Student: How does a binder grip a surface made mostly of loops, where acidic side chains and an arginine lie among prolines and valines? The target is V-set and immunoglobulin domain-containing protein 4, and the binder is a nanobody.

Target: GSTGSRPILEVPESVTGPWRGDVNLPCTYDPLQGYTQVLVRWLVQRGSDPVTIFLRDSSGDHIQQAQYQGRLHVSHRVPGDVSLQLSTLEMDDRSHYTCEVTWQTPDGNQVVRDRITELRVQK

Starting nanobody: QVQLVESGGGLVQAGGSLRLSCAASGFTVSKALMYWYRQAPGKEREWVAAIYRSGSHTEYADSVKGRFTISRDNAKNTVYLQMNSLKPEDTAVYYCYVIGPNEYWGQGTQVTVSA

The predicted pose of the binder on its target:
């Protein structure tokens, strides 16, 4: 189960935001000693394939899709808060969004976790 | 409905102490990442402290480390900020915050530290 595989990402099953308004897609974890966050991706489901819309790596934050430029931010308030803020919601934003985090372990291995939230947009 | 209600602010002399409380309803504080923020006049809100779901892990802004302690009482569904060795620079409205689909803020409690 989810409680046995730390670090554990916490996301809601679904979130509803207002059309032309703003919404937050929460994604948080409790930091684990020795595990260093090295990559954060957010992906959106487009048909059968997920598409990366956001990447955070050692060089910074990168918006990977033009339709999200200027509307998408990922939190850095504290370690373990990688929530996505999406502004000026469009009907085409309705989809499943994946929060994916990669950590480096002290022994040189990597651990990857992902969790999915459905975004609904309400007129 | 999520509500956060701060209390415990007031006027205190430099070097003094105050304990702020954030009473939460509509969710369980031990299942959330909880924050304290503050906003001084004419400045942006700034992060002060965080307490993680485990409760044993906490984080602090550099300006308050060693002086402020965040804690919680799960039975009362309440988060606290113990503020010691207060300075005039700590004067601000203090806000409790929890992350969610909407960003949930309390209404704030004023702390004023006189020289």
């Amino acid at each position: 189960g989810s409680t046995g595989s730390r670090p554990i990402l916490e996301v809601p099953e679904s979130v509803t935001g207002p059309w032309r308004g703003d919404v937050n897609l929460p994604c948080t974890y409790d930091p684990l000693q020795g595990y260093t966050q090295v990559l954060v991706r957010w992906l959106v489901q487009r048909g059968s394939d997920p598409v990366t819309i956001f990447l955070r790596d050692s060089s910074g934050d990168h918006i990977q899709q033009a339709q999200y430029q200027g509307r998408l931010h990922v939190s850095h308030r504290v370690p373990g808060d990688v929530s996505l803020q999406l502004s000026t919601l469009e009907m085409d934003d309705r989809s499943h969004y994946t929060c994916e985090v990669t950590w480096q372990t002290p022994d040189g291995n990597q651990v990857v976790r992902d969790r999915i939230t459905e975004l609904r947009v309400q007129k | 409905q999520v509500q956060l209600v701060e209390s415990g602010g007031g006027l205190v002399q430099a070097g003094g102490s105050l304990r702020l409380s954030c009473a939460a309803s509509g969710f369980t504080v031990s299942k959330a990442l909880m924050y304290w923020y503050r906003q001084a006049p004419g400045k942006e809100r700034e992060w002060v402290a965080a307490i993680y779901r485990s409760g044993s892990h906490t984080e602090y802004a550099d300006s308050v480390k060693g002086r402020f302690t965040i804690s919680r009482d799960n039975a009362k569904n309440t988060v606290y900020l113990q503020m010691n060795s207060l300075k005039p620079e700590d004067t601000a409205v203090y806000y409790c915050y929890v992350i969610g689909p909407n960003e949930y803020w309390g209404q704030g409690t004023q702390v004023t530290v006189s020289a």

Tutor: Charged and polar groups need partners when they lose their water, while nonpolar patches need close packing. All structures and binding effects here are computed, with none measured. Numbering runs sequentially along each chain, without an antibody scheme.

Student: Where does the nanobody sit at first?

Tutor: Its CDR2 meets the target's Glu10, Thr28, Asp30, Pro31 and Pro79, and its CDR3 reaches Val15, Asn24 and Arg77. Binder Tyr35 and Trp47 pack on target Val78, and Tyr35 hydrogen-bonds to target Asp81. Each variant is built on the incumbent, the best design so far, and compared with it.

Student: Is the A50F, I99L variant predicted to bind more strongly than the incumbent?

Tutor: No, far more weakly. Binder Ala50 in CDR2 only grazes target Val78, and Ile99 in CDR3 lies lightly against Asn24, Arg77 and their neighbours. The variant has no reliable pose. Light contact may leave little room for a ring or a differently branched chain, but neither mutation is isolated.

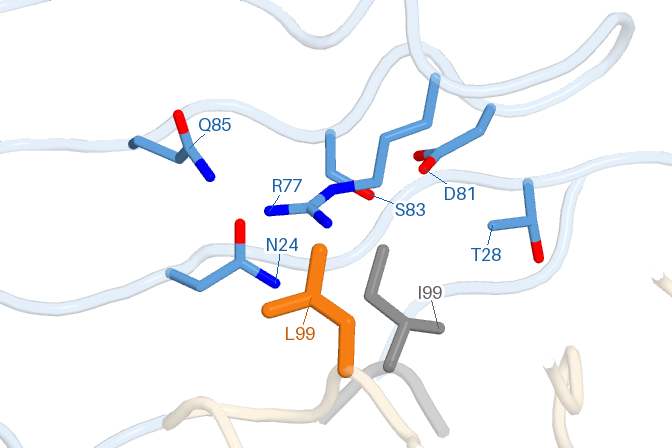
I99L near target Asn24, Arg77 and Asp81, with the old side chain gray, the new one orange and target residues blue. The close-ups each come from a single predicted structure, whose polar contacts are dashed; the text follows the consensus of the predictions, so the two can differ.

Student: What is the predicted consequence of Y52V with H57W?

Tutor: Decline, and a large one. In CDR2, Tyr52 packs on target Asp30, Pro31 and Pro79 and hydrogen-bonds to the Pro79 backbone, while His57 rests on Pro31. No dependable pose emerges. Aromatic rings suit proline, so valine may cover too little, or tryptophan may be too bulky.

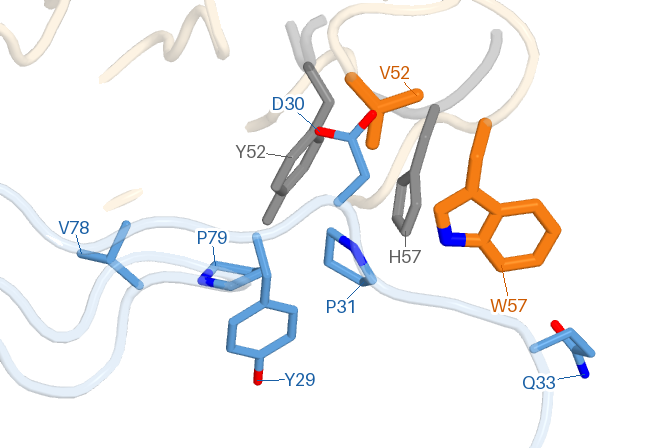
Y52V and H57W near target Asp30, Pro31 and Pro79.

Student: Say we introduce Y52F and P101T. Is the prediction gain, loss or no real change?

Tutor: A large loss. Phenylalanine lacks the hydroxyl of binder Tyr52. Pro101 in CDR3 packs on target Val15 and shares a backbone hydrogen bond with Asn24, and threonine would make that loop less rigid. With the pose uncertain, the cause stays open.

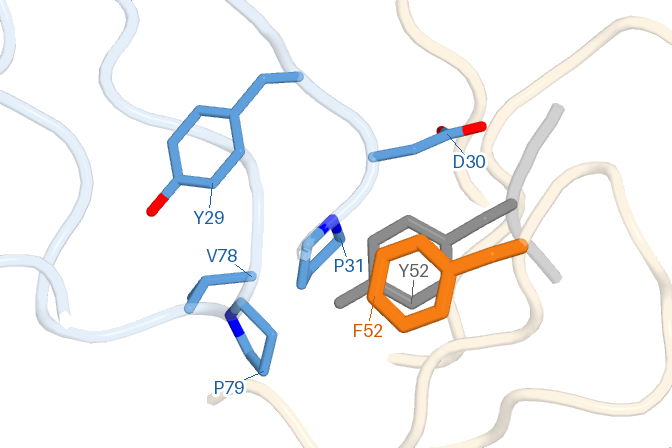
Y52F near target Asp30, Pro31 and Pro79.

Student: Is S54T with P101V expected to be a stronger binder?

Tutor: No, weaker. Thr54 in CDR2 keeps serine's backbone hydrogen bond to target Asp30. Val101, however, packs on target Pro12 instead of Val15, and binder residues 100 and 101 both lose their bonds to Asn24. That shift in CDR3 plausibly outweighs new packing by binder Arg53 and Glu103.

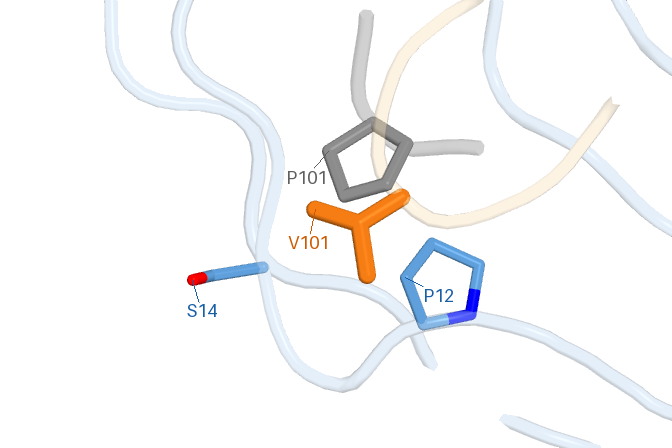
P101V near target Pro12 and Ser14, with the old binder laid onto the new pose.

Student: A verdict on the modelled effect of L33R with Y52R?

Tutor: Decline, a steep one. Leu33 in CDR1 packs on target Thr28. Arginines might seem suited to the nearby acids, but this variant cannot be placed with confidence. Giving up the binder's Tyr52 ring against the target's prolines is one possible cost.

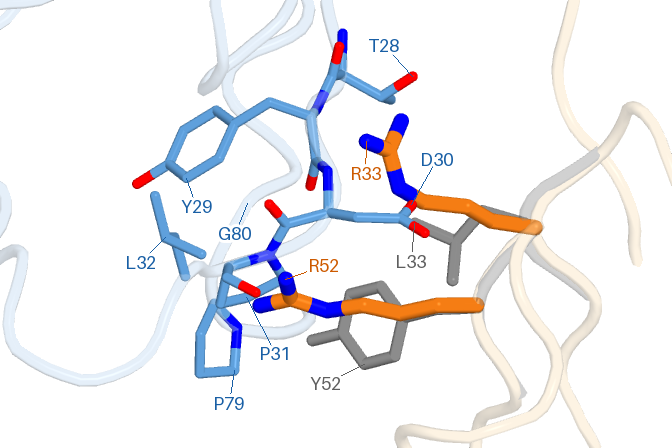
Y52R and L33R near target Thr28, Asp30, Pro31 and Pro79, with the variant laid onto the earlier design's pose.

Student: Suppose L33R comes with S54K instead. Predicted gain, loss or no real change?

Tutor: Loss. Binder Arg33 forms salt bridges with target Glu10 and Asp30 and hydrogen-bonds to Thr28. But Lys54 only brushes Asp30, binder Arg53 loses its Glu10 packing and backbone bond to Asp30, and Tyr35 lets go of Asp81. The new charges seem to displace existing contacts as they make their own.

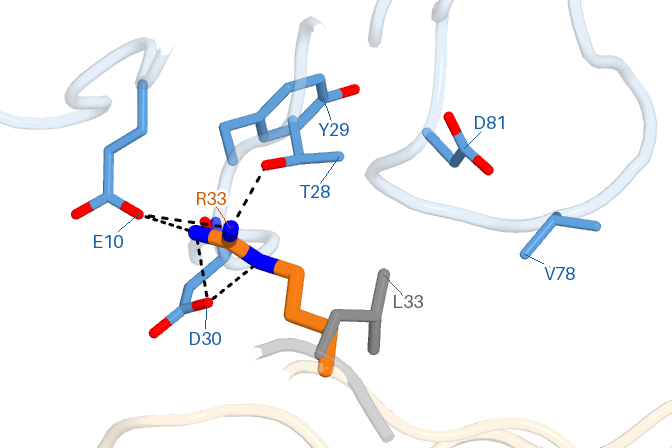
L33R near target Glu10, Thr28 and Asp30.

Student: Does Y52F with G100L give stronger predicted binding?

Tutor: No, much weaker. Gly100 in CDR3 bonds through its backbone to target Asn24, and the variant has no trustworthy pose. Leucine might crowd that close approach, though the binder's Tyr52 hydroxyl is missing too.

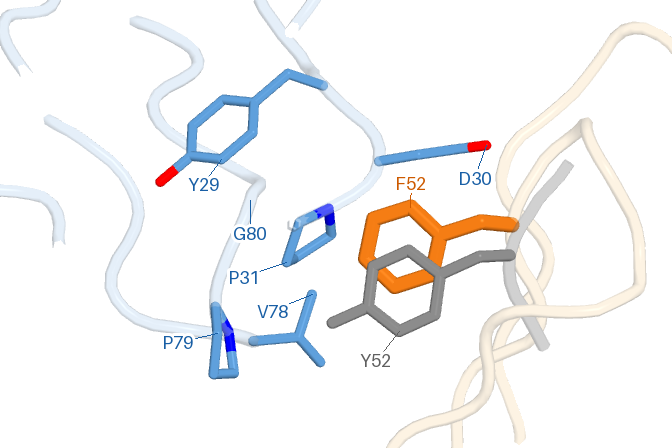
Y52F near target Asp30, Pro31, Val78 and Pro79.

Student: How would you sum up the prediction for I99Y with P101N?

Tutor: A sharp decline. In CDR3, a large ring replaces the lightly touching Ile99, and a polar amide replaces the proline against target Val15. Either could disturb the loop's approach to Asn24, but there is no reliable pose to tell us.

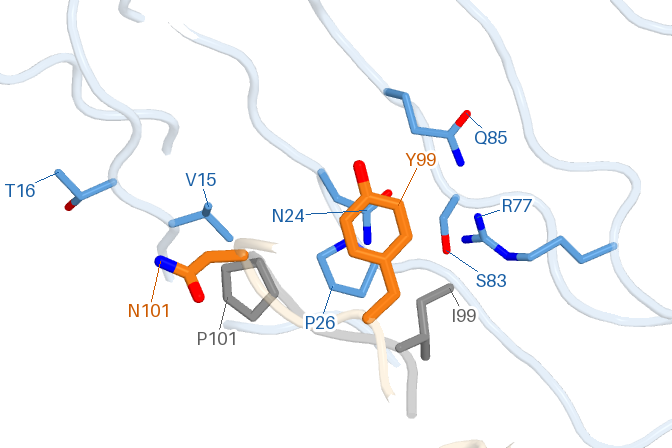
I99Y and P101N near target Val15, Asn24 and Arg77.

Student: Say we make G100N and E103D. Do the predictions show gain, loss or no real change?

Tutor: Loss. In CDR3, Glu103 only skims target Arg77 and Gln85, whereas Asp103 hydrogen-bonds to Asn24. Yet Asn100 makes no steady contact, and binder Pro101 loses its Asn24 backbone bond while picking up target Pro12. The new bond appears to be a poor substitute for the backbone pairing.

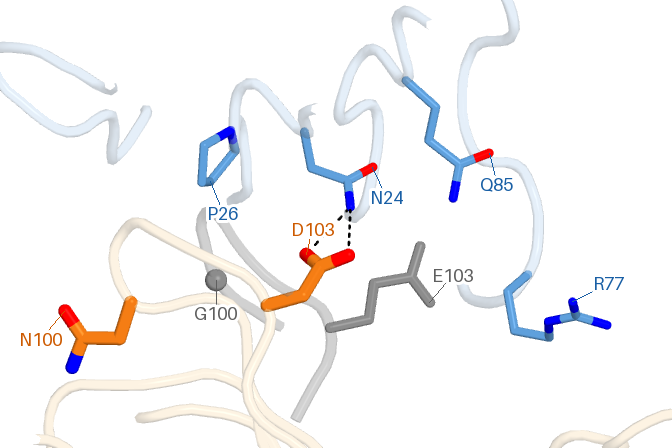
E103D and G100N near target Asn24, Pro26 and Arg77.

Student: Is Y97F with I99F computed to bind more strongly?

Tutor: No, far more weakly. Tyr97 in CDR3 packs on target Arg77 and hydrogen-bonds to it. The mutations remove its hydroxyl and add a ring at 99, leaving the pose unresolved. Every variant that replaces binder Ile99 has fared badly, suggesting a shape constraint, although each carries another mutation.

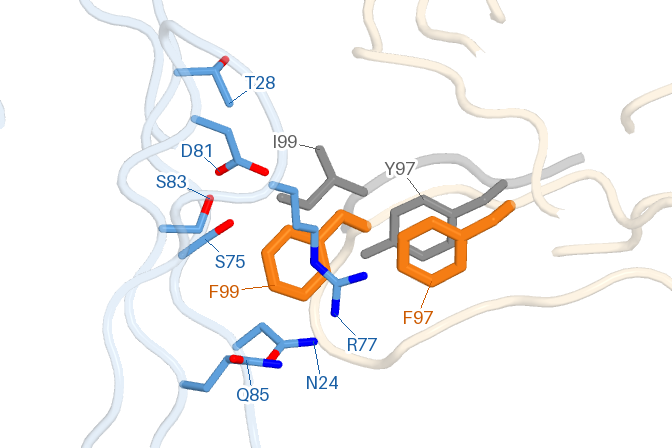
I99F and Y97F near target Asn24, Arg77 and Asp81.

Student: A verdict on the predicted effect of Y52F with E103L?

Tutor: None, so the incumbent stays. Binder Phe52 keeps the packing on target Asp30, Pro31 and Pro79 without the hydrogen bond. Binder Tyr35 switches from Asp81 to the Pro79 backbone, and Leu103 packs on target Asn24 and Gln85. The hydroxyl is therefore dispensable here, perhaps because these contacts compensate.

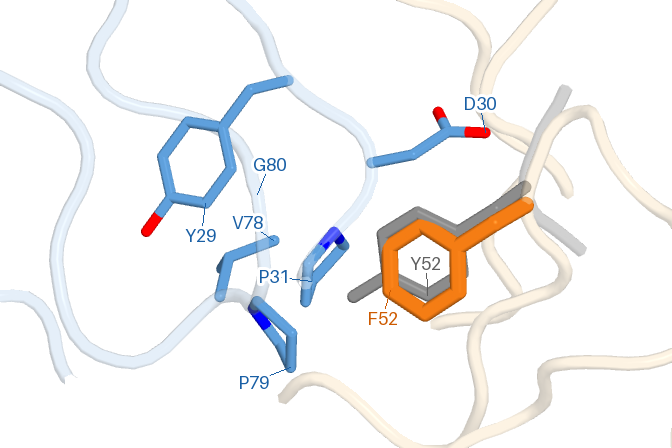
Y52F near target Asp30, Pro31 and Pro79.

Student: And S54N with E103R: expected gain, loss or no real change?

Tutor: A heavy loss, with no credible pose. Binder Arg103 would bring positive charge close to target Arg77, which could repel it. Asn54 also enlarges the small residue that bonds to target Asp30, so either may contribute.

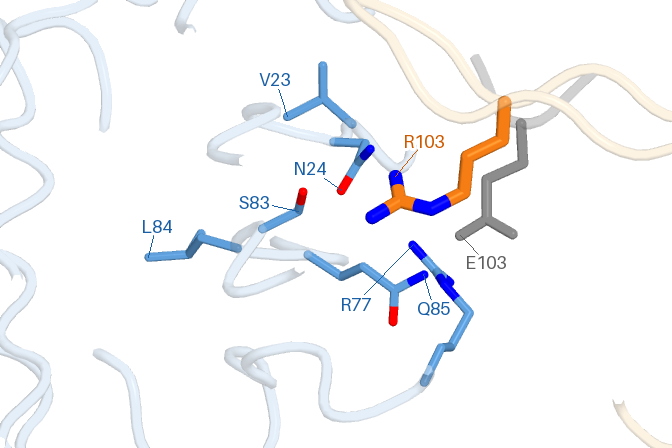
E103R near target Asn24, Arg77 and Gln85, with the variant laid onto the earlier design's pose.

Student: Is Y52F with P101S predicted to outdo the incumbent?

Tutor: No, it is far weaker. The binder gives up both the hydroxyl facing target Pro79 and the rigid ring on Val15, and its placement becomes uncertain. Since Y52F is tolerated alongside E103L, the combination may matter, but the contacts cannot explain how.

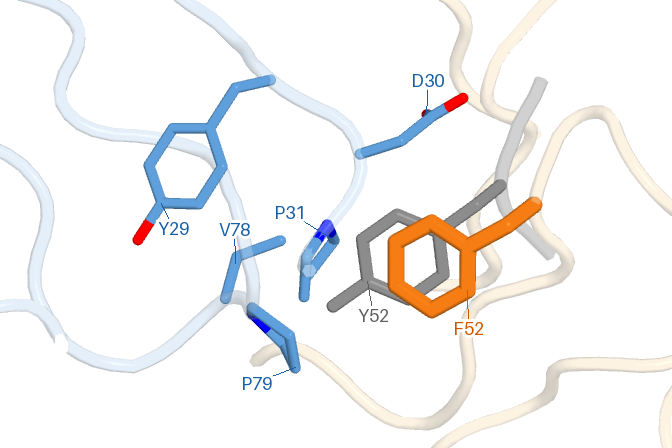
Y52F near target Tyr29, Asp30, Pro31 and Pro79.

Student: What is modelled for R53N with E103Q?

Tutor: Decline, and a severe one. Arg53 in CDR2 packs on target Glu10, hydrogen-bonds to Thr28, and meets Asp30 with a salt bridge and a backbone bond. Asparagine lacks its reach and charge, a likely cost. Still, no firm pose emerges, and binder residue 103 is neutralised as well.

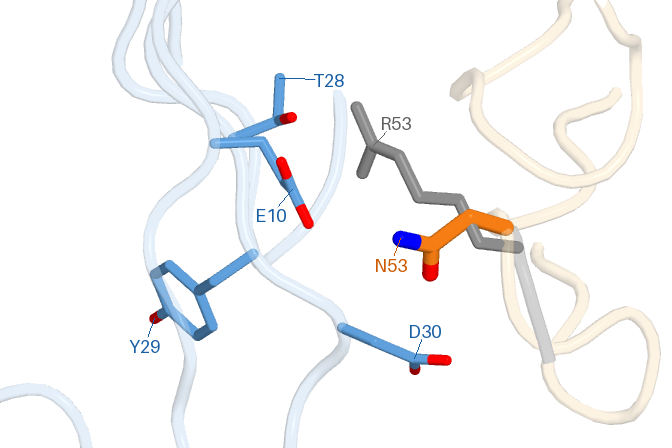
R53N near target Glu10, Thr28 and Asp30.

Student: Say we put in G100S and P101S. Predicted gain, loss or no real change?

Tutor: Gain, and this becomes the incumbent. Both serines keep the backbone bonds to target Asn24. Binder Ile99 now packs on Asn24 and Arg77, although Arg53 loses its backbone bond to Asp30. Small residues may let CDR3 settle closer. P101S does badly beside Y52F, so the credit belongs to this pair together.

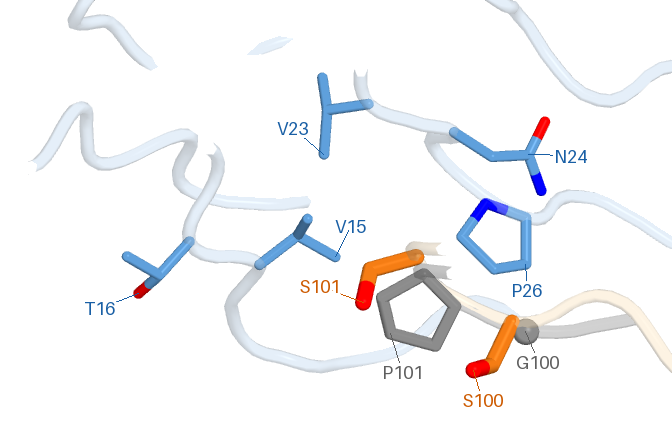
P101S and G100S near target Val15, Val23 and Asn24.

Student: Is L33I with Y97V expected to bind more strongly than that new incumbent?

Tutor: Yes, stronger, and both mutations are carried forward. In the double-serine design, binder Leu33 packs on target Asp81 and Tyr97 only grazes Arg77. Now Ile33 packs on Thr28, Val97 has no steady contact, and binder Glu103 forms a salt bridge with Arg77, while Ile99 loses its Asn24 packing. Removing the ring may make room for that bridge, though neither mutation is tested alone.

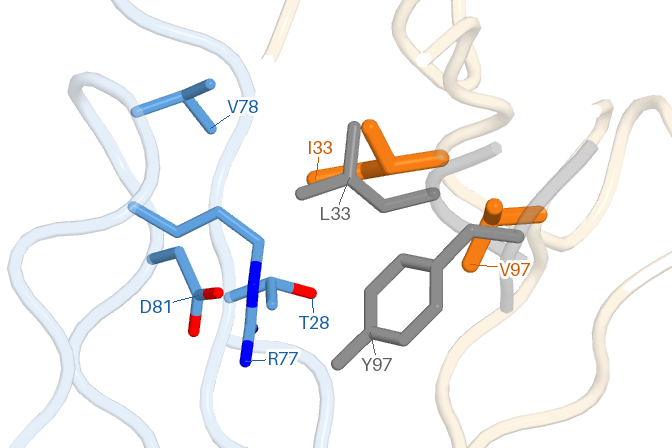
L33I and Y97V near target Thr28, Arg77 and Asp81.

Student: A verdict on the predicted consequence of S100T with S101Y?

Tutor: Decline, so the serines stay. Binder Thr100 and Tyr101 keep the backbone bonds to target Asn24, and Tyr101 packs on Val15 as Ser101 does in the incumbent. Extra bulk might strain the loop, but the contacts do not explain the drop.

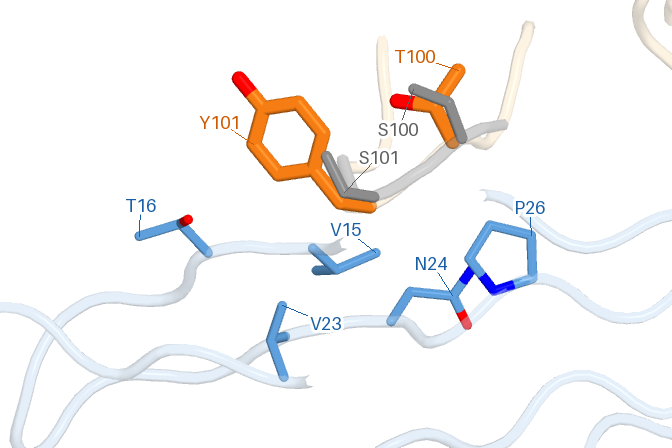
S101Y and S100T near target Val15, Val23 and Asn24.

Student: Which design is best overall?

Tutor: The one carrying L33I, Y97V, G100S and P101S. Its modelled interface is confident, and it is predicted to bind far better than the start.

Final nanobody: QVQLVESGGGLVQAGGSLRLSCAASGFTVSKAIMYWYRQAPGKEREWVAAIYRSGSHTEYADSVKGRFTISRDNAKNTVYLQMNSLKPEDTAVYYCVVISSNEYWGQGTQVTVSA

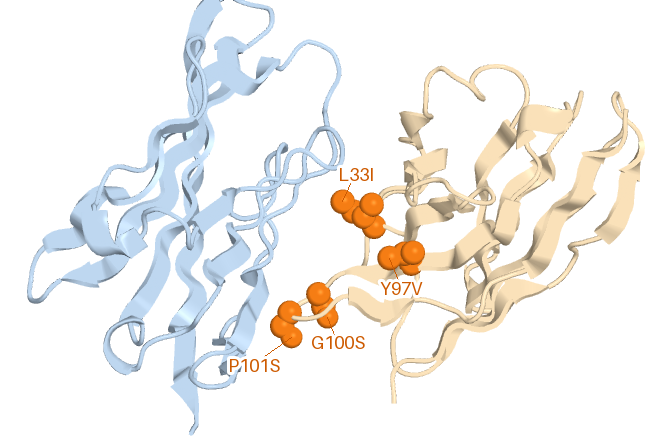
The whole final complex, with the target pale blue, the binder pale orange and side chains that differ from the start as orange spheres.

Student: So what does this target want from a binder?

Tutor: In CDR2, the predictions favor an aromatic ring at 52 against target Pro31 and Pro79, supported by His57 and Glu59. They favor a long arginine at 53 reaching Glu10 and Thr28, and a small serine at 54 bonding to Asp30. Nearby, binder Ile33 packs on Thr28, and the rings of Tyr35 and Trp47 cover Val78.

In CDR3, they favor small serines at 100 and 101, with backbones bonded to target Asn24. Target Arg77 is best served by packing from binder Ile99 and Tyr35, a hydrogen bond from Tyr37 and a salt bridge from Glu103, with a compact valine at 97.

They disfavor bulk at binder positions 50, 99, 100 and 101, loss of the ring at 52 or the arginine at 53, and added positive charge at 33, 54 or 103. Since the mutations all come in pairs, these preferences remain inferences, and each may depend on its neighbours.